User: The target is the transcriptional regulator RcsA from Klebsiella aerogenes: MSTMIMDLCSYTRLGLTGYLTSRGIKKQEIVEVNSAADLQKHCTSCCPAVVFLNEDCFVHDDESNGIIRQIITQNPATLFVIFMSLANIHFDRYLRVRKNLLISSKSITPKDLDVILVNYLKYKNTSVGQLTLPTLSLSKTESNMLQMWMAGHGTSQISTQMNIKAKTVSSHKGNIKKKIQTHNKQVIYHIVRLTENITSGIQVNMR

The starting minibinder is: MKIEEFDKAVAFIDRLARKGPIKENLEEFIKAVDDNMDIVLKQPPYQRIEIRFAYEFGKEAVQ

A model of the two together, with the target as the first chain:
Amino acid sequence: MSTMIMDLCSYTRLGLTGYLTSRGIKKQEIVEVNSAADLQKHCTSCCPAVVFLNEDCFVHDDESNGIIRQIITQNPATLFVIFMSLANIHFDRYLRVRKNLLISSKSITPKDLDVILVNYLKYKNTSVGQLTLPTLSLSKTESNMLQMWMAGHGTSQISTQMNIKAKTVSSHKGNIKKKIQTHNKQVIYHIVRLTENITSGIQVNMR
Amino acid sequence: MKIEEFDKAVAFIDRLARKGPIKENLEEFIKAVDDNMDIVLKQPPYQRIEIRFAYEFGKEAVQ
């Protein structure tokens, strides 16, 4: 099996099917699944090159979140593309949060997807090993500050608790915004939560 | 055409595309968007994003 789609949105399925077939993927190589359990069965029995997931299909159910986490971990050669919930419409980028895991807006373009899937579309092979986009990672200090920031702490509270200057807190916020490619705090919060649900969280540099 | 009727038409086209000729159904979808752009532009932002996704990605199959 070459491609799997877990998304109940007719617009998304229609667009992806049209795009993939225009790039030479056959309709019989595109498999639609409706649950995390069905996805797990398919990933175990075959190694799909790419899986498209809408977070709305799993985010509200702890069992489904757990199954998705297992699938991503157990299939390192499969590229997982998670479309964010559209409640967060202010994001038009995509991020690599693990070697085999992208979190993406539905506002990306066919050309963006051409870059993401180049090895799959050209060679019918996984794109995981060929992606040049660096994996999102934070310094230990950035990770600690982000946790307090997402918990609702302000700059003053963070400055006091971390024993660092308020200017340094603001600099860390700026660096995180650059890494996540948005200035929108609600988008940052959403990406942090989604990443924690389906992995062990945003990766932290030990240095 | 009302947005509820537009949504049902897209869902029907999607089902036919899974079972039948993908290009012809996408041509019909593209035409439906083009002919009803005034309705599409009045939709909430989240729905406009999904319609735009289908339109931009679906056009790849019909050009």

How does it sit?

Reply: All structures and binding outcomes here are computed, not measured. The binder's first two helices cover target Tyr11 and Leu14. On its third helix, Glu50 forms a salt bridge with target Lys106, Phe53 nestles against target Leu16 and Phe83, and Phe57 lies near target Tyr19 and Pro110.

User: Is binding enhanced by the binder swaps Ile51Phe+Ala54Tyr?

Reply: No, predicted binding is greatly diminished. Both positions still touch target Tyr11, and the new tyrosine also reaches target Leu14 and Gly15. However, the binder shifts, and its Phe6, Asp7 and Val10 leave target Tyr11. The added rings may be too bulky here. The start remains the working design.

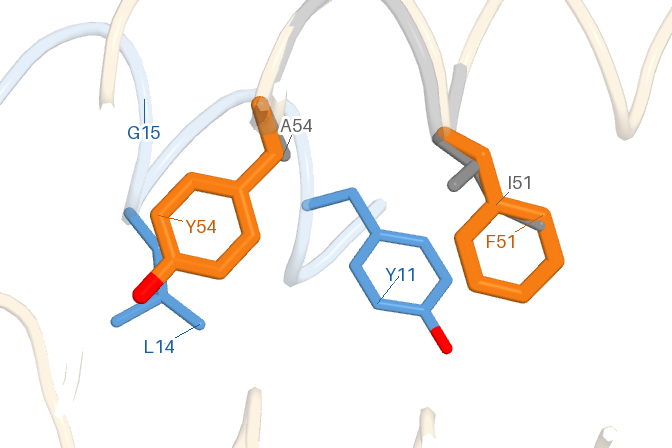
Ile51Phe+Ala54Tyr beside target Tyr11, Leu14 and Gly15, with old side chains gray, new ones orange and target residues blue. These views use one predicted model apiece and draw its polar contacts as dashes; the text counts only contacts that most of the models share.

User: If the binder carried Asp35Glu+Gly58Ser, would binding get stronger?

Reply: Yes, it is predicted to get much stronger, and this becomes the working design. Position 35 has no lasting target contact either way, while position 58 goes from grazing target Gly15 to grazing Leu14. Binder Ile13 and Asp14 take over at target Tyr11 from binder Phe6, Asp7 and Val10. The swaps' own contacts do not explain the gain.

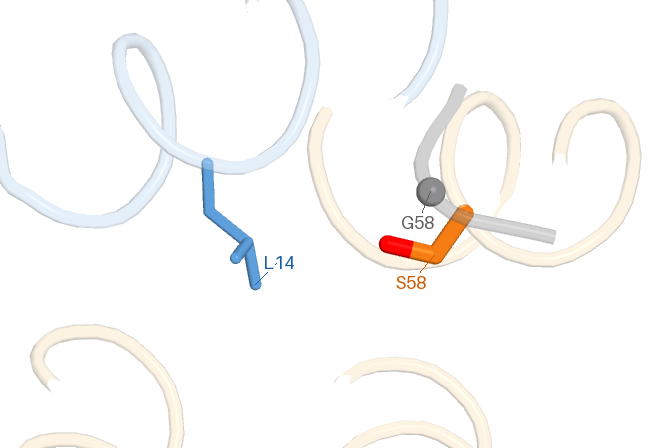
Gly58Ser beside target Leu14.

User: Verdict on Ala17Phe+Arg18Leu+Tyr46Met?

Reply: Strongly detrimental, by prediction. On the first helix, position 17 trades target Ser10 and Tyr11 for Arg13 and Glu32, and position 18 leaves target Ser10 for a backbone hydrogen bond with Lys27. Binder Met46 keeps target Ser85 but loses Ala87. No single swap can be blamed.

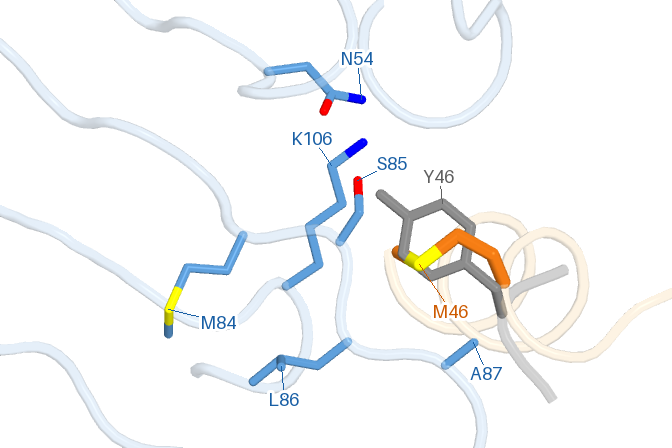
Tyr46Met near target Ser85, Ala87 and Lys106.

User: Would Phe53Tyr+Ala61Thr be a stronger or a weaker candidate?

Reply: Much weaker, the predictions suggest. Binder Tyr53 keeps the phenylalanine's neighbours, while Thr61, where alanine only touched target Gly18, adds hydrogen bonds to the target backbone at Gly18 and Tyr19. Burying a hydroxyl beside oily target Leu16 and Phe83 may be costly, though that swap is not isolated.

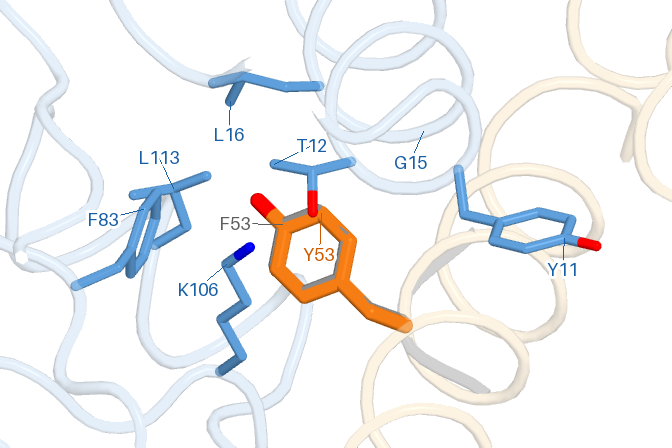
Phe53Tyr among target Thr12, Leu16, Phe83 and Lys106.

User: Ala17Tyr+Gly20Val would impair recognition of the target. True?

Reply: True, predicted recognition is badly impaired. Binder Tyr17 leaves target Ser10 and Tyr11 to hydrogen-bond with target Thr17, Gly18 and Thr21, while Val20 in the binder's loop finds no steady partner. Binder Ile13 and Asp14 lose contacts, suggesting that the first helix is displaced.

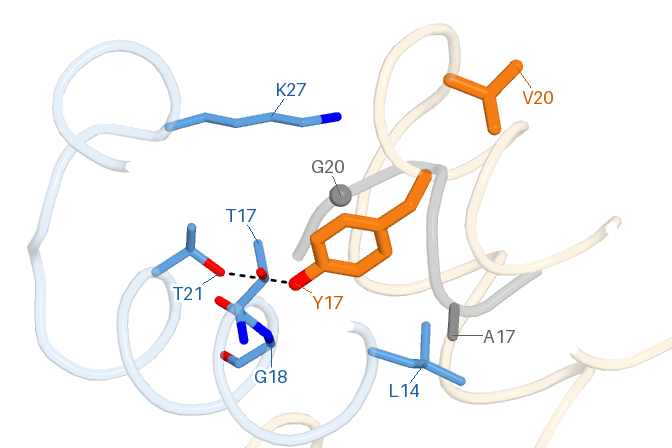
Ala17Tyr+Gly20Val near target Thr17, Gly18 and Thr21, with the old binder laid onto the new pose.

User: Does Phe53Ala enhance binding?

Reply: No, modelled binding is essentially unaltered, and the working design stays. The ring's contacts with target Thr12, Gly15, Leu16 and Phe83 vanish, while binder Tyr46 gains a hydrogen bond to the backbone of target Met84. That may compensate, or the ring may contribute less than its contacts suggest.

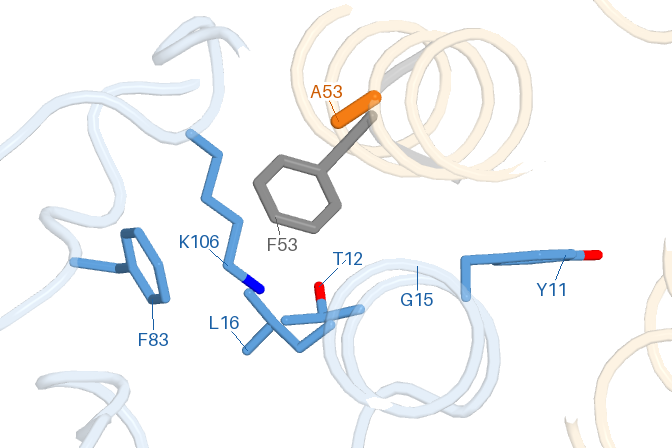
Phe53Ala among target Thr12, Leu16, Phe83 and Lys106.

User: With Ile13Ser+Pro45His, would binding get stronger?

Reply: No, it is expected to weaken sharply. Binder His45 keeps proline's contact with target Asn88 and adds a hydrogen bond to the backbone of target Ile89. But binder Ser13 gives up isoleucine's contact with target Tyr11, and binder Asp14 loses hydrogen bonds. The first helix's losses may outweigh the gain.

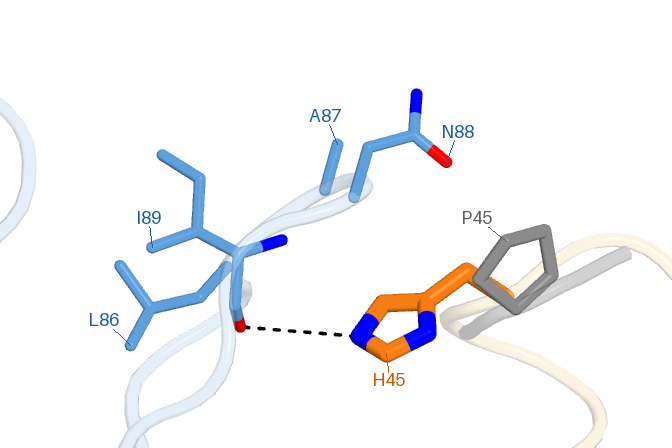
Pro45His beside target Ala87, Asn88 and Ile89.

User: Verdict on Ile49Gln?

Reply: Slightly beneficial in the predictions, so it joins the working design. Like isoleucine, glutamine rests against target Lys106, but its amide can also hydrogen-bond, and a new bond to target Ser107 plausibly explains the small gain.

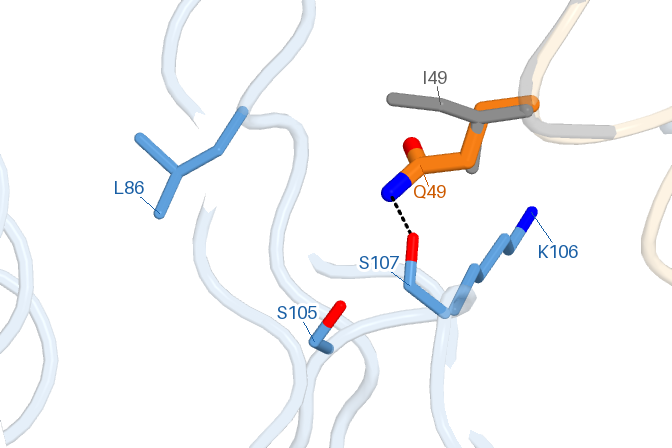
Ile49Gln beside target Ser105, Lys106 and Ser107.

User: Is Tyr46Trp a stronger or a weaker candidate?

Reply: Weaker, as modelled. The tyrosine hydrogen-bonds to target Asn54 and Lys106 and lies against target Ser85 and Ala87. Tryptophan merely brushes the last of these, so its larger ring, lacking the hydroxyl, seems ill suited to this polar patch.

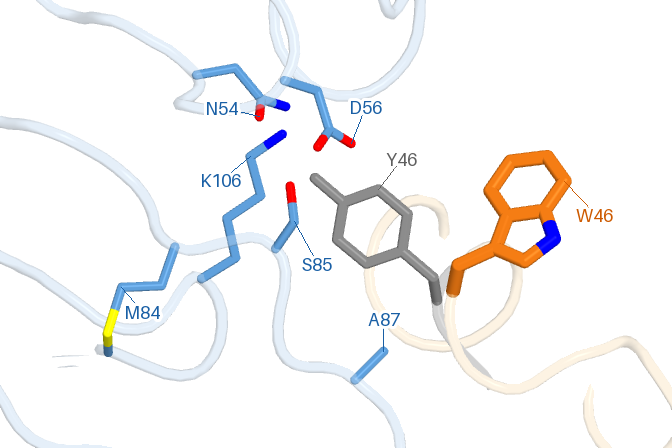
Tyr46Trp near target Asn54, Ala87 and Lys106.

User: Tyr46Lys+Gln47Lys+Arg52Leu would impair recognition. True?

Reply: Not true; predicted recognition stays about steady, and the swaps are not kept. Binder Lys46 replaces tyrosine's bonds with a salt bridge to target Asp56 and a hydrogen bond to target Ser85, perhaps an even trade. Position 47 still only skims target Tyr11, and position 52 still has no stable target contact.

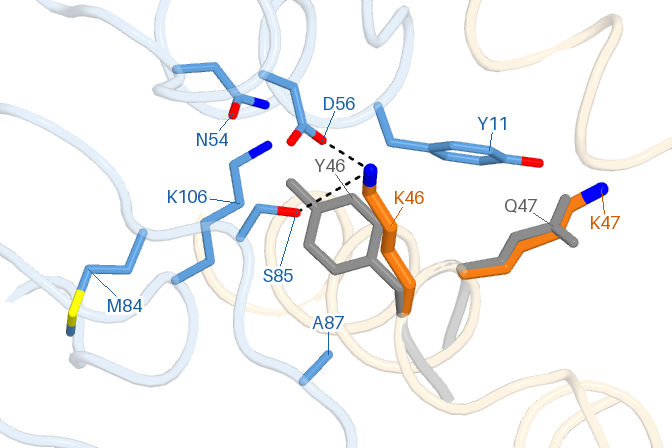
Tyr46Lys+Gln47Lys with target Tyr11, Asp56 and Ser85.

User: Is binding enhanced by Ala54Gly+Glu60Ala?

Reply: No, computed binding is essentially unaltered, so the working design stands. Position 54 loosens its contact with target Tyr11. Position 60 loses a salt bridge to target Arg23 but also escapes the like charge of target Asp114, and these effects may cancel.

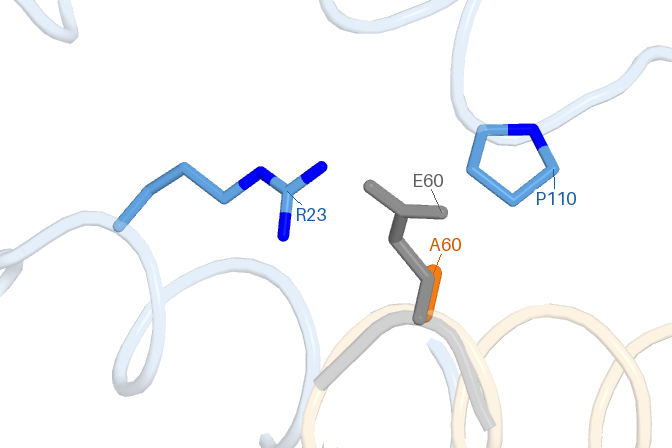
Glu60Ala beside target Arg23 and Pro110.

User: If the binder carried Ala17Arg, would it bind more strongly?

Reply: No, it is predicted to bind far more weakly. Alanine fits against target Ser10 and Tyr11, whereas arginine forms a salt bridge with target Glu32 but approaches the positive target Arg13. Repulsion may contribute, though size is the common thread, since the variants with phenylalanine or tyrosine here also fare badly.

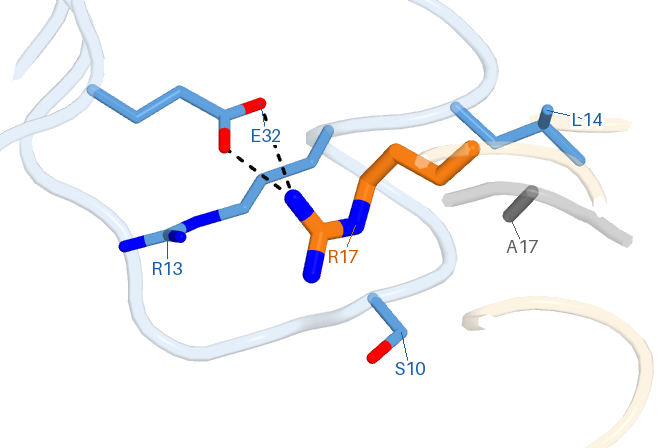
Ala17Arg near target Arg13, Leu14 and Glu32, with the old binder laid onto the new pose.

User: Verdict on Phe57Ile+Glu60Tyr+Ala61Leu?

Reply: Slightly beneficial, as predicted, and all three enter the working design. Binder Ile57 keeps target Gly15, Pro110 and Leu113 but loses Tyr19 and Thr109. Binder Leu61 reaches beyond target Gly18 to Tyr19 and Ser22. Binder Tyr60 gives up the salt bridge to target Arg23 but hydrogen-bonds to target Asp114, probably relieving repulsion. The credit cannot be divided among them.

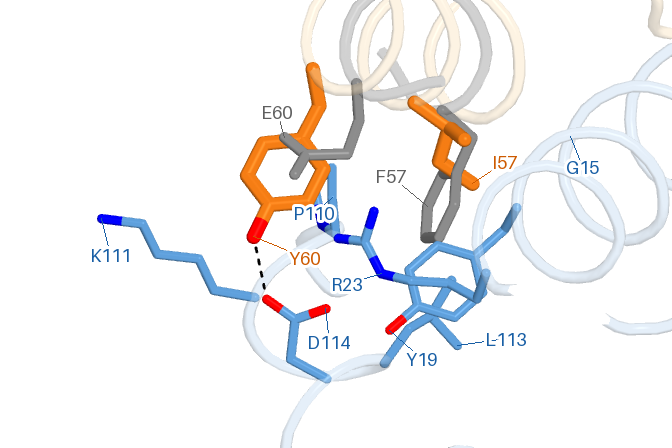
Phe57Ile+Glu60Tyr near target Tyr19, Pro110 and Asp114.

User: Would Tyr46Asn+Ile51Phe+Ile57Ser be a stronger or a weaker candidate?

Reply: Far weaker in the predictions, with no reliable placement from which to read new contacts. The swaps remove the tyrosine bonded to target Lys106, add bulk beside target Tyr11, and put a small polar residue where isoleucine met target Pro110 and Leu113. Any of these could hurt.

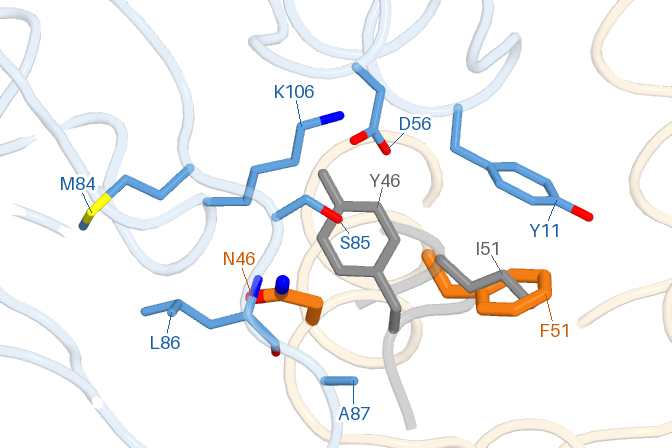
Tyr46Asn+Ile51Phe with target Tyr11, Ser85 and Lys106.

User: Gln47His+Ile57Phe would impair recognition. True?

Reply: Not true; modelled recognition holds about steady, and the working design is unchanged. Binder His47 gains a contact with target Tyr11, and the restored phenylalanine regains target Tyr19 and Thr109. Meanwhile, binder Tyr46 loses its bond to target Lys106, possibly offsetting those gains.

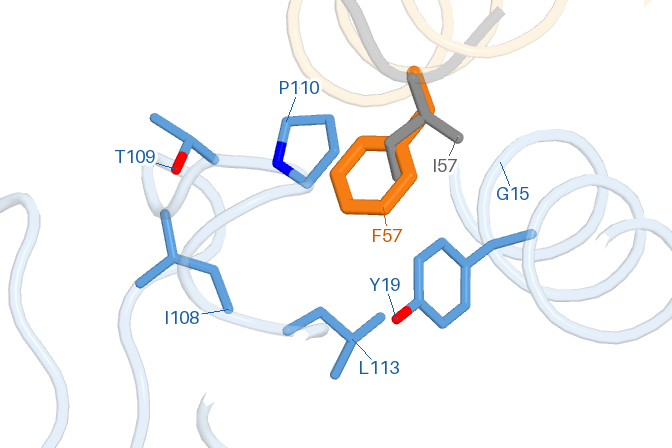
Ile57Phe among target Tyr19, Thr109, Pro110 and Leu113.

User: Which design is best overall?

Reply: The one carrying Asp35Glu+Ile49Gln+Phe57Ile+Gly58Ser+Glu60Tyr+Ala61Leu, with a confidently modelled interface and far better predicted binding than the start: MKIEEFDKAVAFIDRLARKGPIKENLEEFIKAVDENMDIVLKQPPYQRQEIRFAYEISKYLVQ

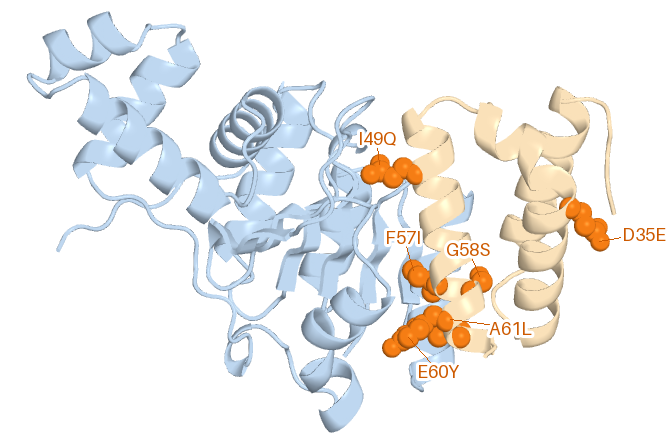
The final complex, with the target pale blue, the binder pale orange and side chains that differ from the start as orange spheres.

User: What does this target want from a binder?

Reply: The predictions favor a close fit around target Ser10, Tyr11 and Leu14, supplied by the binder's hydrophobic Ile13, Leu26 and Phe29, hydrogen-bonding Asp14 and small Ala17. They also favor keeping binder Glu35 and Ser58 together, although the reason is unclear.

Along the third helix, they favor polar partners for the target's Ser85 and Lys106 region: tyrosine or apparently lysine at 46, and glutamine at 49. Farther along, isoleucine or phenylalanine suits 57, alongside Tyr60 and Leu61, while the ring at 53 appears dispensable.

They argue against binder Arg17 and Trp46 and, less certainly because those swaps come in combinations, against rings at 17, 51 and 54, serine at 13 or 57, and Tyr53 with Thr61.